# Editing a minibinder against a putative phosphoglycerate mutase

The surface this binder covers combines a patch rich in phenylalanine with polar and charged residues on the surrounding loops and helices. It belongs to a putative phosphoglycerate mutase from the Terrabacteria group. The 70-residue binder lies across it with two helices and a loop at either end. All structures and outcomes here come from computation, not from experiment.

Target sequence: MTELYIVRHGETEWSKSGRHTSITDLDLTDRGVEQAQALQAQLNPNDFDLVLSSPRLRARRTAELAGFDDVVIDDDLSEWFYGDFEGKTSNEIRETHPGWRIWFNGCQGGESADQVRARLTRVMSRVRDSGVDKAICFAHGHALRVLALAWLDFPLVFGQSFPIQTASVSVLGYEKESAAVIRWNM

Starting binder: MLTPEEAAEEFNREARKLQARIDAMEDELAALRAAGDMDNAASVFRQTEFKKMVLKQAIKNFANLDDNDN

In silico complex, binder last:
Amino acid sequence: MTELYIVRHGETEWSKSGRHTSITDLDLTDRGVEQAQALQAQLNPNDFDLVLSSPRLRARRTAELAGFDDVVIDDDLSEWFYGDFEGKTSNEIRETHPGWRIWFNGCQGGESADQVRARLTRVMSRVRDSGVDKAICFAHGHALRVLALAWLDFPLVFGQSFPIQTASVSVLGYEKESAAVIRWNM
Amino acid sequence: MLTPEEAAEEFNREARKLQARIDAMEDELAALRAAGDMDNAASVFRQTEFKKMVLKQAIKNFANLDDNDN
């Protein structure tokens, strides 16, 4: 049964300031570079038979700095498309959308929660159907939470309870026959 | 986009489903222990405790606008 390692990209200027970043193709800060390089102490690329990355520069560069060469790009690992909310903090969004929470409200001009779940469910199925022992994905905060919720068969309304820090490593797998979180936010 | 009332209804529905699953797992755990199946009991116990923690945290987070997304 496959273990799936999920890695949020290293710090960018907008992750540092809490700004929603989807299609804006920011690179890592100097700290983000250091975070990504430090992943080499946790991750051995030779352990993984399937290595996937979001197409975004910040995810690809995190994988490269962590020692992963030839990643396979999977567009379904892209960050939640925030639409009108691109570049805004949650506080700025709530100035015009009081009580807004992405897990319930989605993004105006962007993706609904159902759309994001559908494509991350495709990533989950790809990983499970591959038959490899260990797979790894480099992607984004919201996308990886949705992937984890899909793995556990949890509804997205619980997504706020699964925080992921930049350059953290989490592991999804199985305990006996049950899908489980093996490690979270390490 | 859900209204606040619709969001609360959806959350409460899902929370009740998770609580019902937890209750069923508690029954399963008791049965495994009674049968002496301690390896499966340990596994079910850890999975049950994880789901309880998720539910407790989800209820707390729904009551607040604490948003750790970015």

Each trial edits the reference, the best design so far, and only an improvement replaces it.

## Trial 1: Glutamine in place of Ala7

Ala7, in the binder's first helix, rests against target Phe104. Put simply, glutamine here is predicted to make the binder stick more tightly.

Gln7 keeps that contact and hydrogen bonds to the target's Arg101, Asn105 and Gly99 backbone. Its longer, amide-tipped side chain probably helps by reaching polar partners that alanine cannot. This variant becomes the reference.

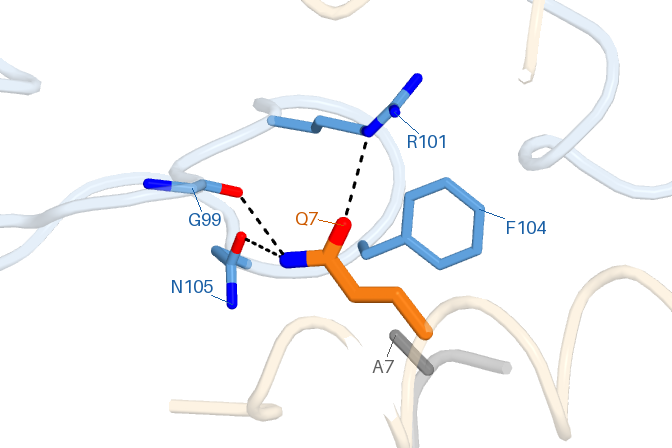
Glutamine (orange) in place of binder Ala7 (gray), with target Gly99, Arg101, Phe104 and Asn105 in blue. Only one of the repeated predictions is pictured each time, with dashes for its possible hydrogen bonds; the description keeps to bonds found in a majority of the models.

## Trial 2: Leucine in place of Val54, aspartate in place of Leu65

Val54, in the binder's second helix, touches target Phe154 and Phe162. Leu65, in its tail, lies against target Arg94, Gly99 and Arg101. If both edits are made, the binder is expected to bind worse.

Leu54 meets the same rings, but binder Phe50 loses target Phe154. Asp65 forms salt bridges with both arginines and leaves Gly99. Crowding at 54 or lost nonpolar packing at 65 could be responsible, and neither edit is kept.

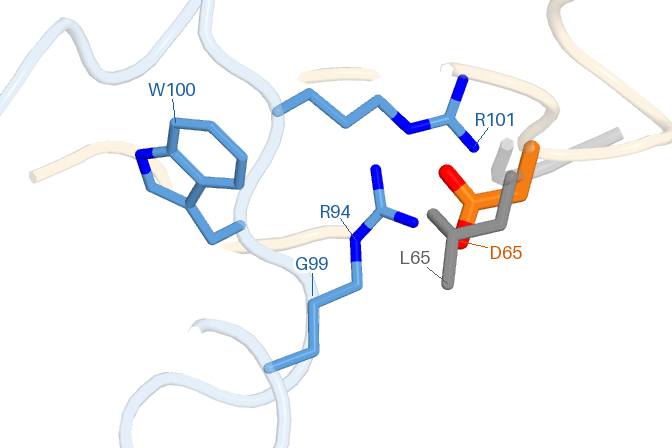
Aspartate in place of binder Leu65, with target Arg94, Gly99 and Arg101.

## Trial 3: Isoleucine in place of Leu65

The same leucine, beside target Arg94, Gly99 and Arg101, now changes alone. Status of the edit: predicted affinity is about that of the reference, which stays.

Ile65 still touches both arginines, though not Gly99, suggesting that either hydrophobic shape can lie along their side chains.

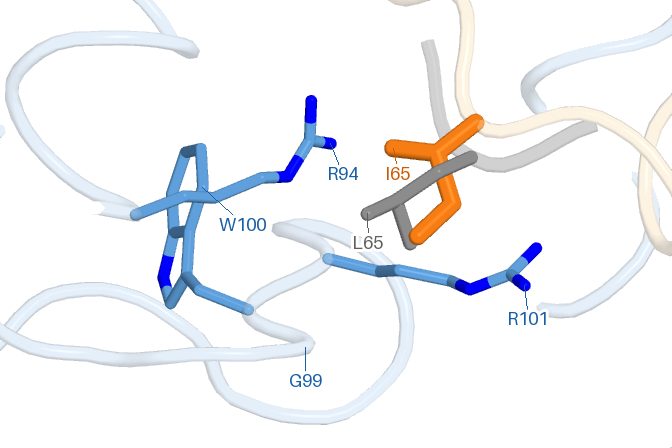
Isoleucine in place of binder Leu65, with target Arg94, Gly99 and Arg101.

## Trial 4: Histidine in place of Lys51, aspartate in place of Asn61

On the second helix, Lys51 touches target Phe154, while Asn61 hydrogen bonds to target Ser161 and, through its own backbone, Gln160. Put simply, the pair makes the modelled binder stick far more tightly.

His51 stays on Phe154, and Asp61 keeps those bonds while settling against Ser161. Elsewhere, binder Asp39 gains a salt bridge to target Lys176. Aspartate may accept the serine's hydrogen bond more strongly, but this trial cannot divide the credit. Both edits enter the reference.

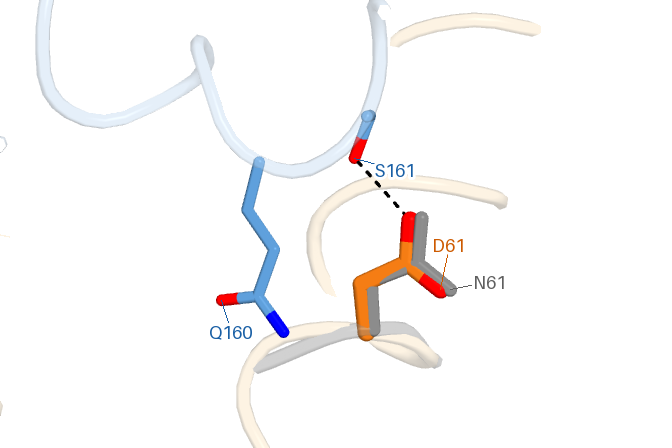
Aspartate in place of binder Asn61, with target Gln160 and Ser161.

## Trial 5: Tyrosine in place of Phe62

Phe62, late in the second helix, leans on target Arg101 and Phe104, and its backbone hydrogen bonds to that arginine. If tyrosine is substituted, the binder is predicted to bind about equally well.

Tyr62 makes the same contacts, so its hydroxyl appears to add nothing. The reference keeps phenylalanine.

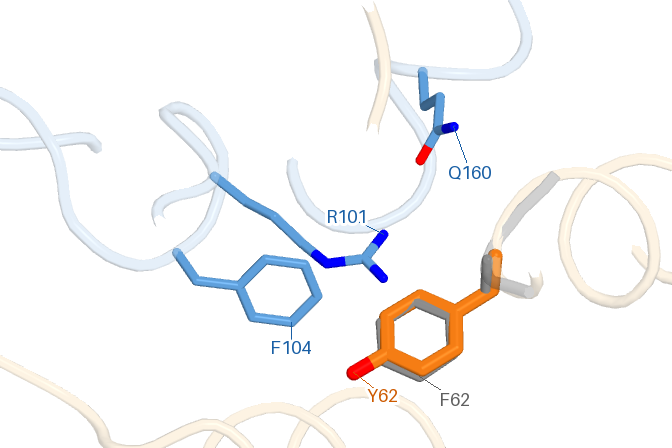
Tyrosine in place of binder Phe62, with target Arg101, Phe104 and Gln160.

## Trial 6: Threonine in place of Asp61

Binder Asp61 nestles against target Gln160 and Ser161, hydrogen bonding to both. Status of the edit: computed affinity is greatly diminished versus the reference.

Thr61 still bonds to Ser161 but loses the backbone bond to Gln160. A neutral, branched side chain seems a poor substitute for the carboxylate, and aspartate stays.

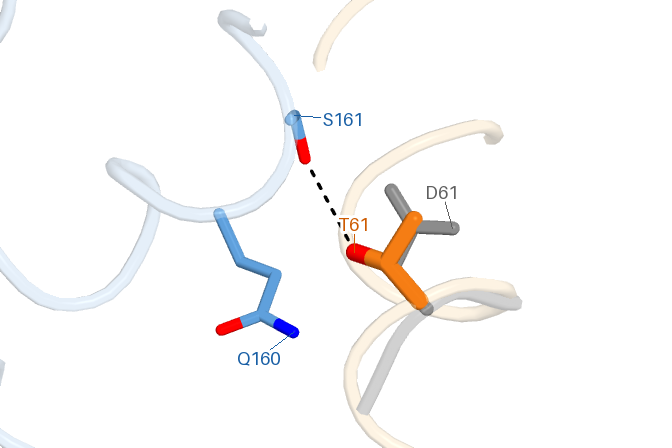
Threonine in place of binder Asp61, with target Gln160 and Ser161.

## Trial 7: Serine in place of Leu2

Leu2, in the binder's opening loop, touches target Phe104 and bonds through its backbone to target Asn105. Put simply, with serine the binder is expected to stick much as before.

Ser2 trades the Phe104 contact for another hydrogen bond to Asn105, perhaps an even exchange. Binder Asp39 also loses its salt bridge, at no evident cost. The reference stands.

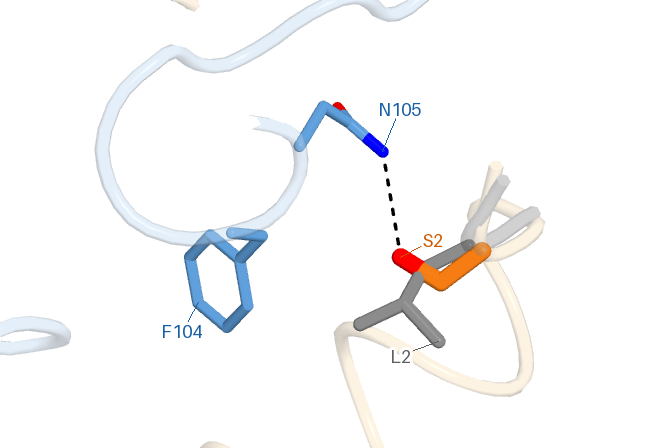
Serine in place of binder Leu2, with target Phe104 and Asn105.

## Trial 8: Leucine in place of Asp61

The aspartate that bonds to target Gln160 and Ser161 gives way to a nonpolar residue of similar shape. If this edit is made, the binder is predicted to bind far worse.

Leu61 touches Gln160 but bonds to neither residue. Added packing at binder Phe50 and Val54 apparently cannot make up for the lost polar contacts. The edit is dropped.

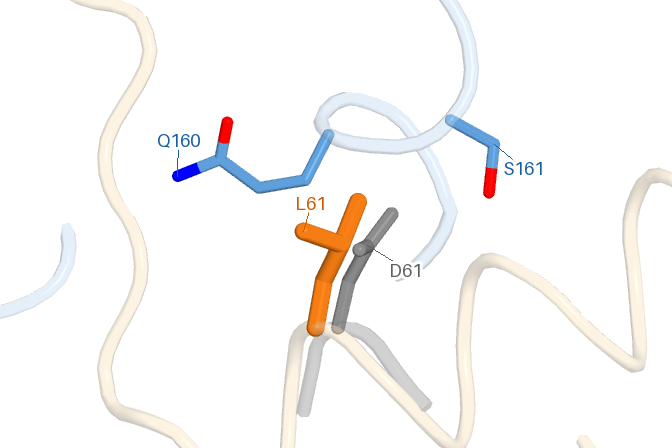
Leucine in place of binder Asp61, with target Gln160 and Ser161.

## Trial 9: Histidine in place of Phe62, isoleucine in place of Leu65

Both binder residues touch target Arg101, with Phe62 also reaching target Phe104, and Leu65 target Arg94 and Gly99. Status of the pair: predicted affinity is roughly retained, leaving the reference unchanged.

His62 keeps the backbone bond to Arg101 and swaps packing against it for a side-chain hydrogen bond, while Ile65 preserves leucine's contacts. Both positions appear tolerant.

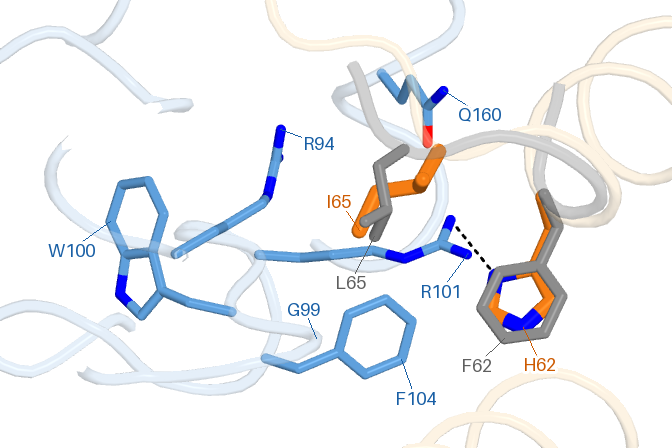
Histidine and isoleucine in place of binder Phe62 and Leu65, with target Arg94, Arg101 and Phe104.

## Trial 10: Histidine in place of Glu10, proline in place of Arg21

In the first helix, Glu10 lies against target Phe104 and Val157, while Arg21 touches target Phe154 and hydrogen bonds to the backbone of target Asp153. Put simply, these edits make the modelled binder stick less tightly.

His10 loses Val157, and Pro21 has no lasting contact with the target. Proline also tends to disrupt helices, making it a plausible but unproven cause. Neither edit is kept.

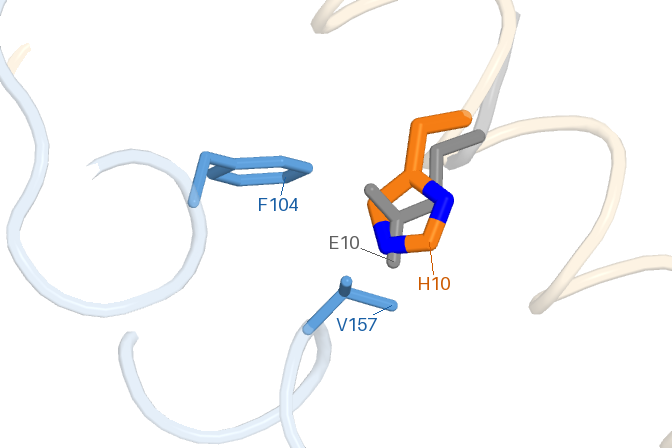
Histidine in place of binder Glu10, with target Phe104 and Val157.

## Trial 11: Arginine in place of Glu10

This edit reverses the charge beside target Phe104 and Val157. If it is made, the binder is expected to bind about as well.

Arg10 touches both residues, which suggests that a long side chain matters more here than its charge. The reference keeps glutamate.

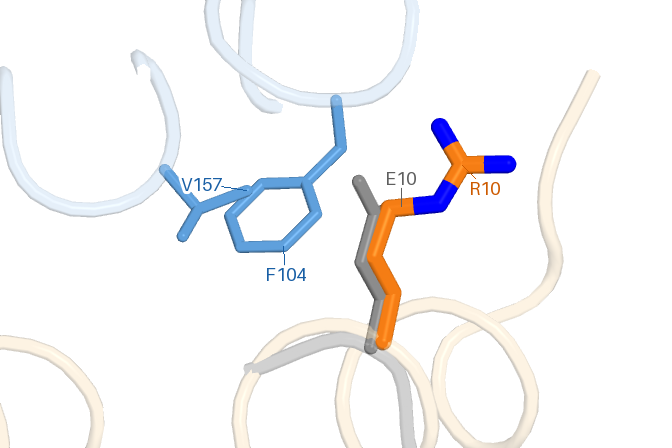
Arginine in place of binder Glu10, with target Phe104 and Val157.

## Trial 12: Leucine in place of Gln47, glutamate in place of Asp69

Gln47, in the second helix, hydrogen bonds to target Glu175. In the tail, Asp69 forms a salt bridge with target Arg145 and a backbone bond to target Arg8. Status of the pair: computed affinity is essentially retained, and so is the reference.

Leu47 rests on target Glu175 and Ser178, while Glu69 only grazes the target. The lost polar contacts may contribute little, or the edits may offset each other.

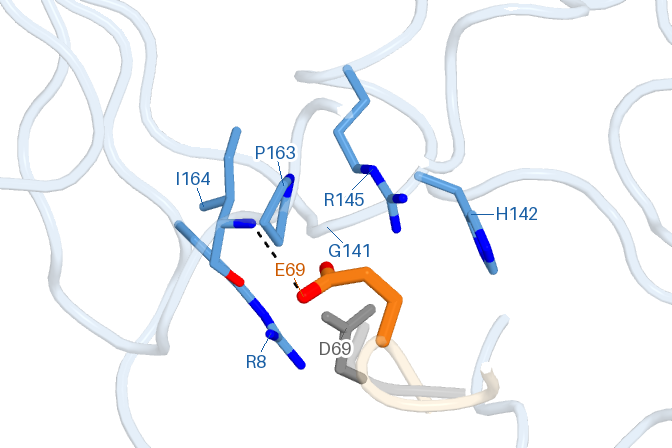
Glutamate in place of binder Asp69, with target Arg8, His142 and Arg145.

## Trial 13: Aspartate in place of Glu14, glutamine in place of Asp39

Glu14, in the first helix, spans target Pro155, Val157 and Phe158. Asp39, in the second, pairs with target Lys176. Put simply, these edits are predicted to loosen the binder's hold.

Asp14 falls short of Phe158, and Gln39 finds no stable partner. Because the salt bridge also disappears harmlessly in trial 7, the shorter reach at 14 may matter more, although neither edit is tested alone. Both are dropped.

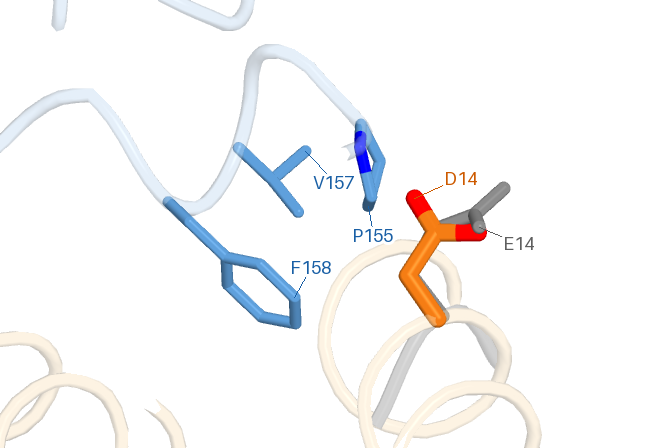
Aspartate in place of binder Glu14, with target Pro155, Val157 and Phe158.

## Trial 14: Histidine in place of Asp61

A polar ring replaces the carboxylate beside target Gln160 and Ser161. Status of the edit: predicted affinity is diminished versus the reference, so aspartate remains.

His61 hydrogen bonds to the Gln160 backbone but loses Ser161. The larger ring probably cannot engage both residues as aspartate does.

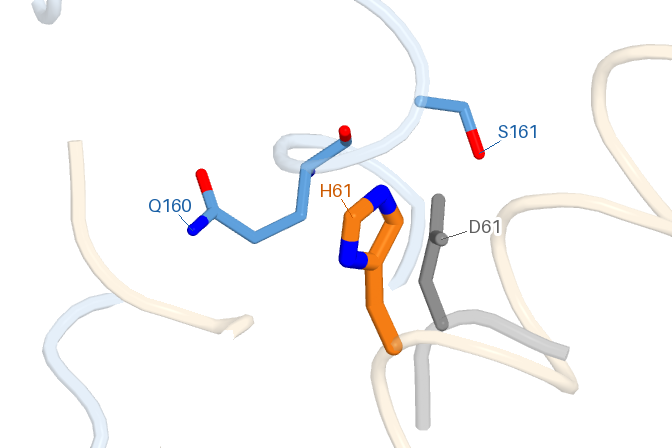
Histidine in place of binder Asp61, with target Gln160 and Ser161.

## Trial 15: Tryptophan in place of Met1, phenylalanine in place of Leu18

Binder Met1 only brushes target Asn105, and Leu18, in the first helix, touches target Phe158. If both edits are made, the binder is predicted to bind better.

Trp1 settles among the target's Phe85, His97, Trp100 and Asn105, while Phe18 covers its Phe154, Pro155 and Phe158. Broad rings probably bury more of these aromatic surfaces, though their separate contributions are unknown. Both enter the reference.

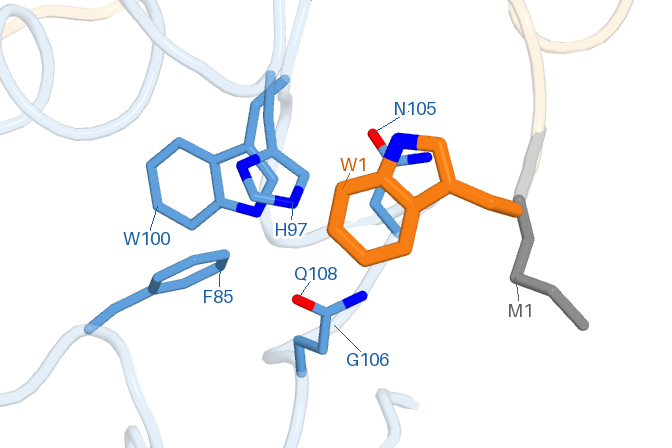
Tryptophan in place of binder Met1, with target Phe85, His97, Trp100 and Asn105.

## Trial 16: Asparagine in place of both Phe62 and Asp69

Binder Phe62 leans on target Arg101 and Phe104, and binder Asp69 pairs with target Arg145. Put simply, the edited binder is expected to stick about as tightly as before.

Asn62 gives up the ring's packing but bonds to Arg101 through both backbone and side chain. Asn69 exchanges its salt bridge for contacts with target His20 and His142. Gains may balance losses, and the reference stands.

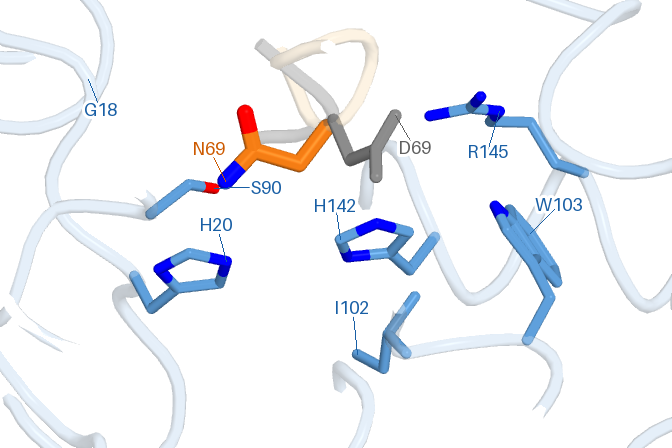
Asparagine in place of binder Asp69, with target His20, His142 and Arg145.

## What this target wants from a binder

The best design carries Trp1, Gln7, Phe18, His51 and Asp61. It is predicted to bind far better than the start, with a confidently modelled interface.

Final binder: WLTPEEQAEEFNREARKFQARIDAMEDELAALRAAGDMDNAASVFRQTEFHKMVLKQAIKDFANLDDNDN

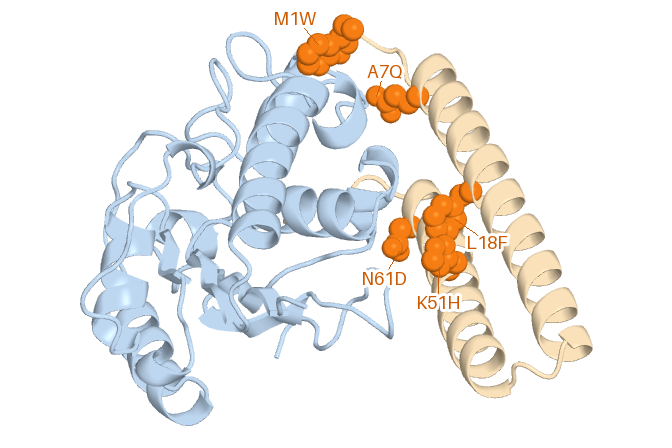
The final complex, with the target pale blue, the binder pale orange and side chains that differ from the start as orange spheres.

The predictions most clearly favor aspartate at binder position 61, against target Gln160 and Ser161, and glutamine at 7, reaching target Gly99, Arg101 and Asn105. They also favor aromatic rings at 1 and 18, taken together. Binder Phe11, Phe50, His51, Val54 and Ala58 help cover the target's phenylalanines, though none is tested alone. Positions 2, 10, 47, 62, 65 and 69 each tolerate some change, and every variant at 62 keeps its backbone bond to target Arg101.

The predictions argue against threonine, leucine or histidine at 61. Less certainly, because the edits come in pairs, they also argue against enlarging Val54 with a charge at 65, placing proline at 21 with histidine at 10, and shortening Glu14 with a neutral residue at 39.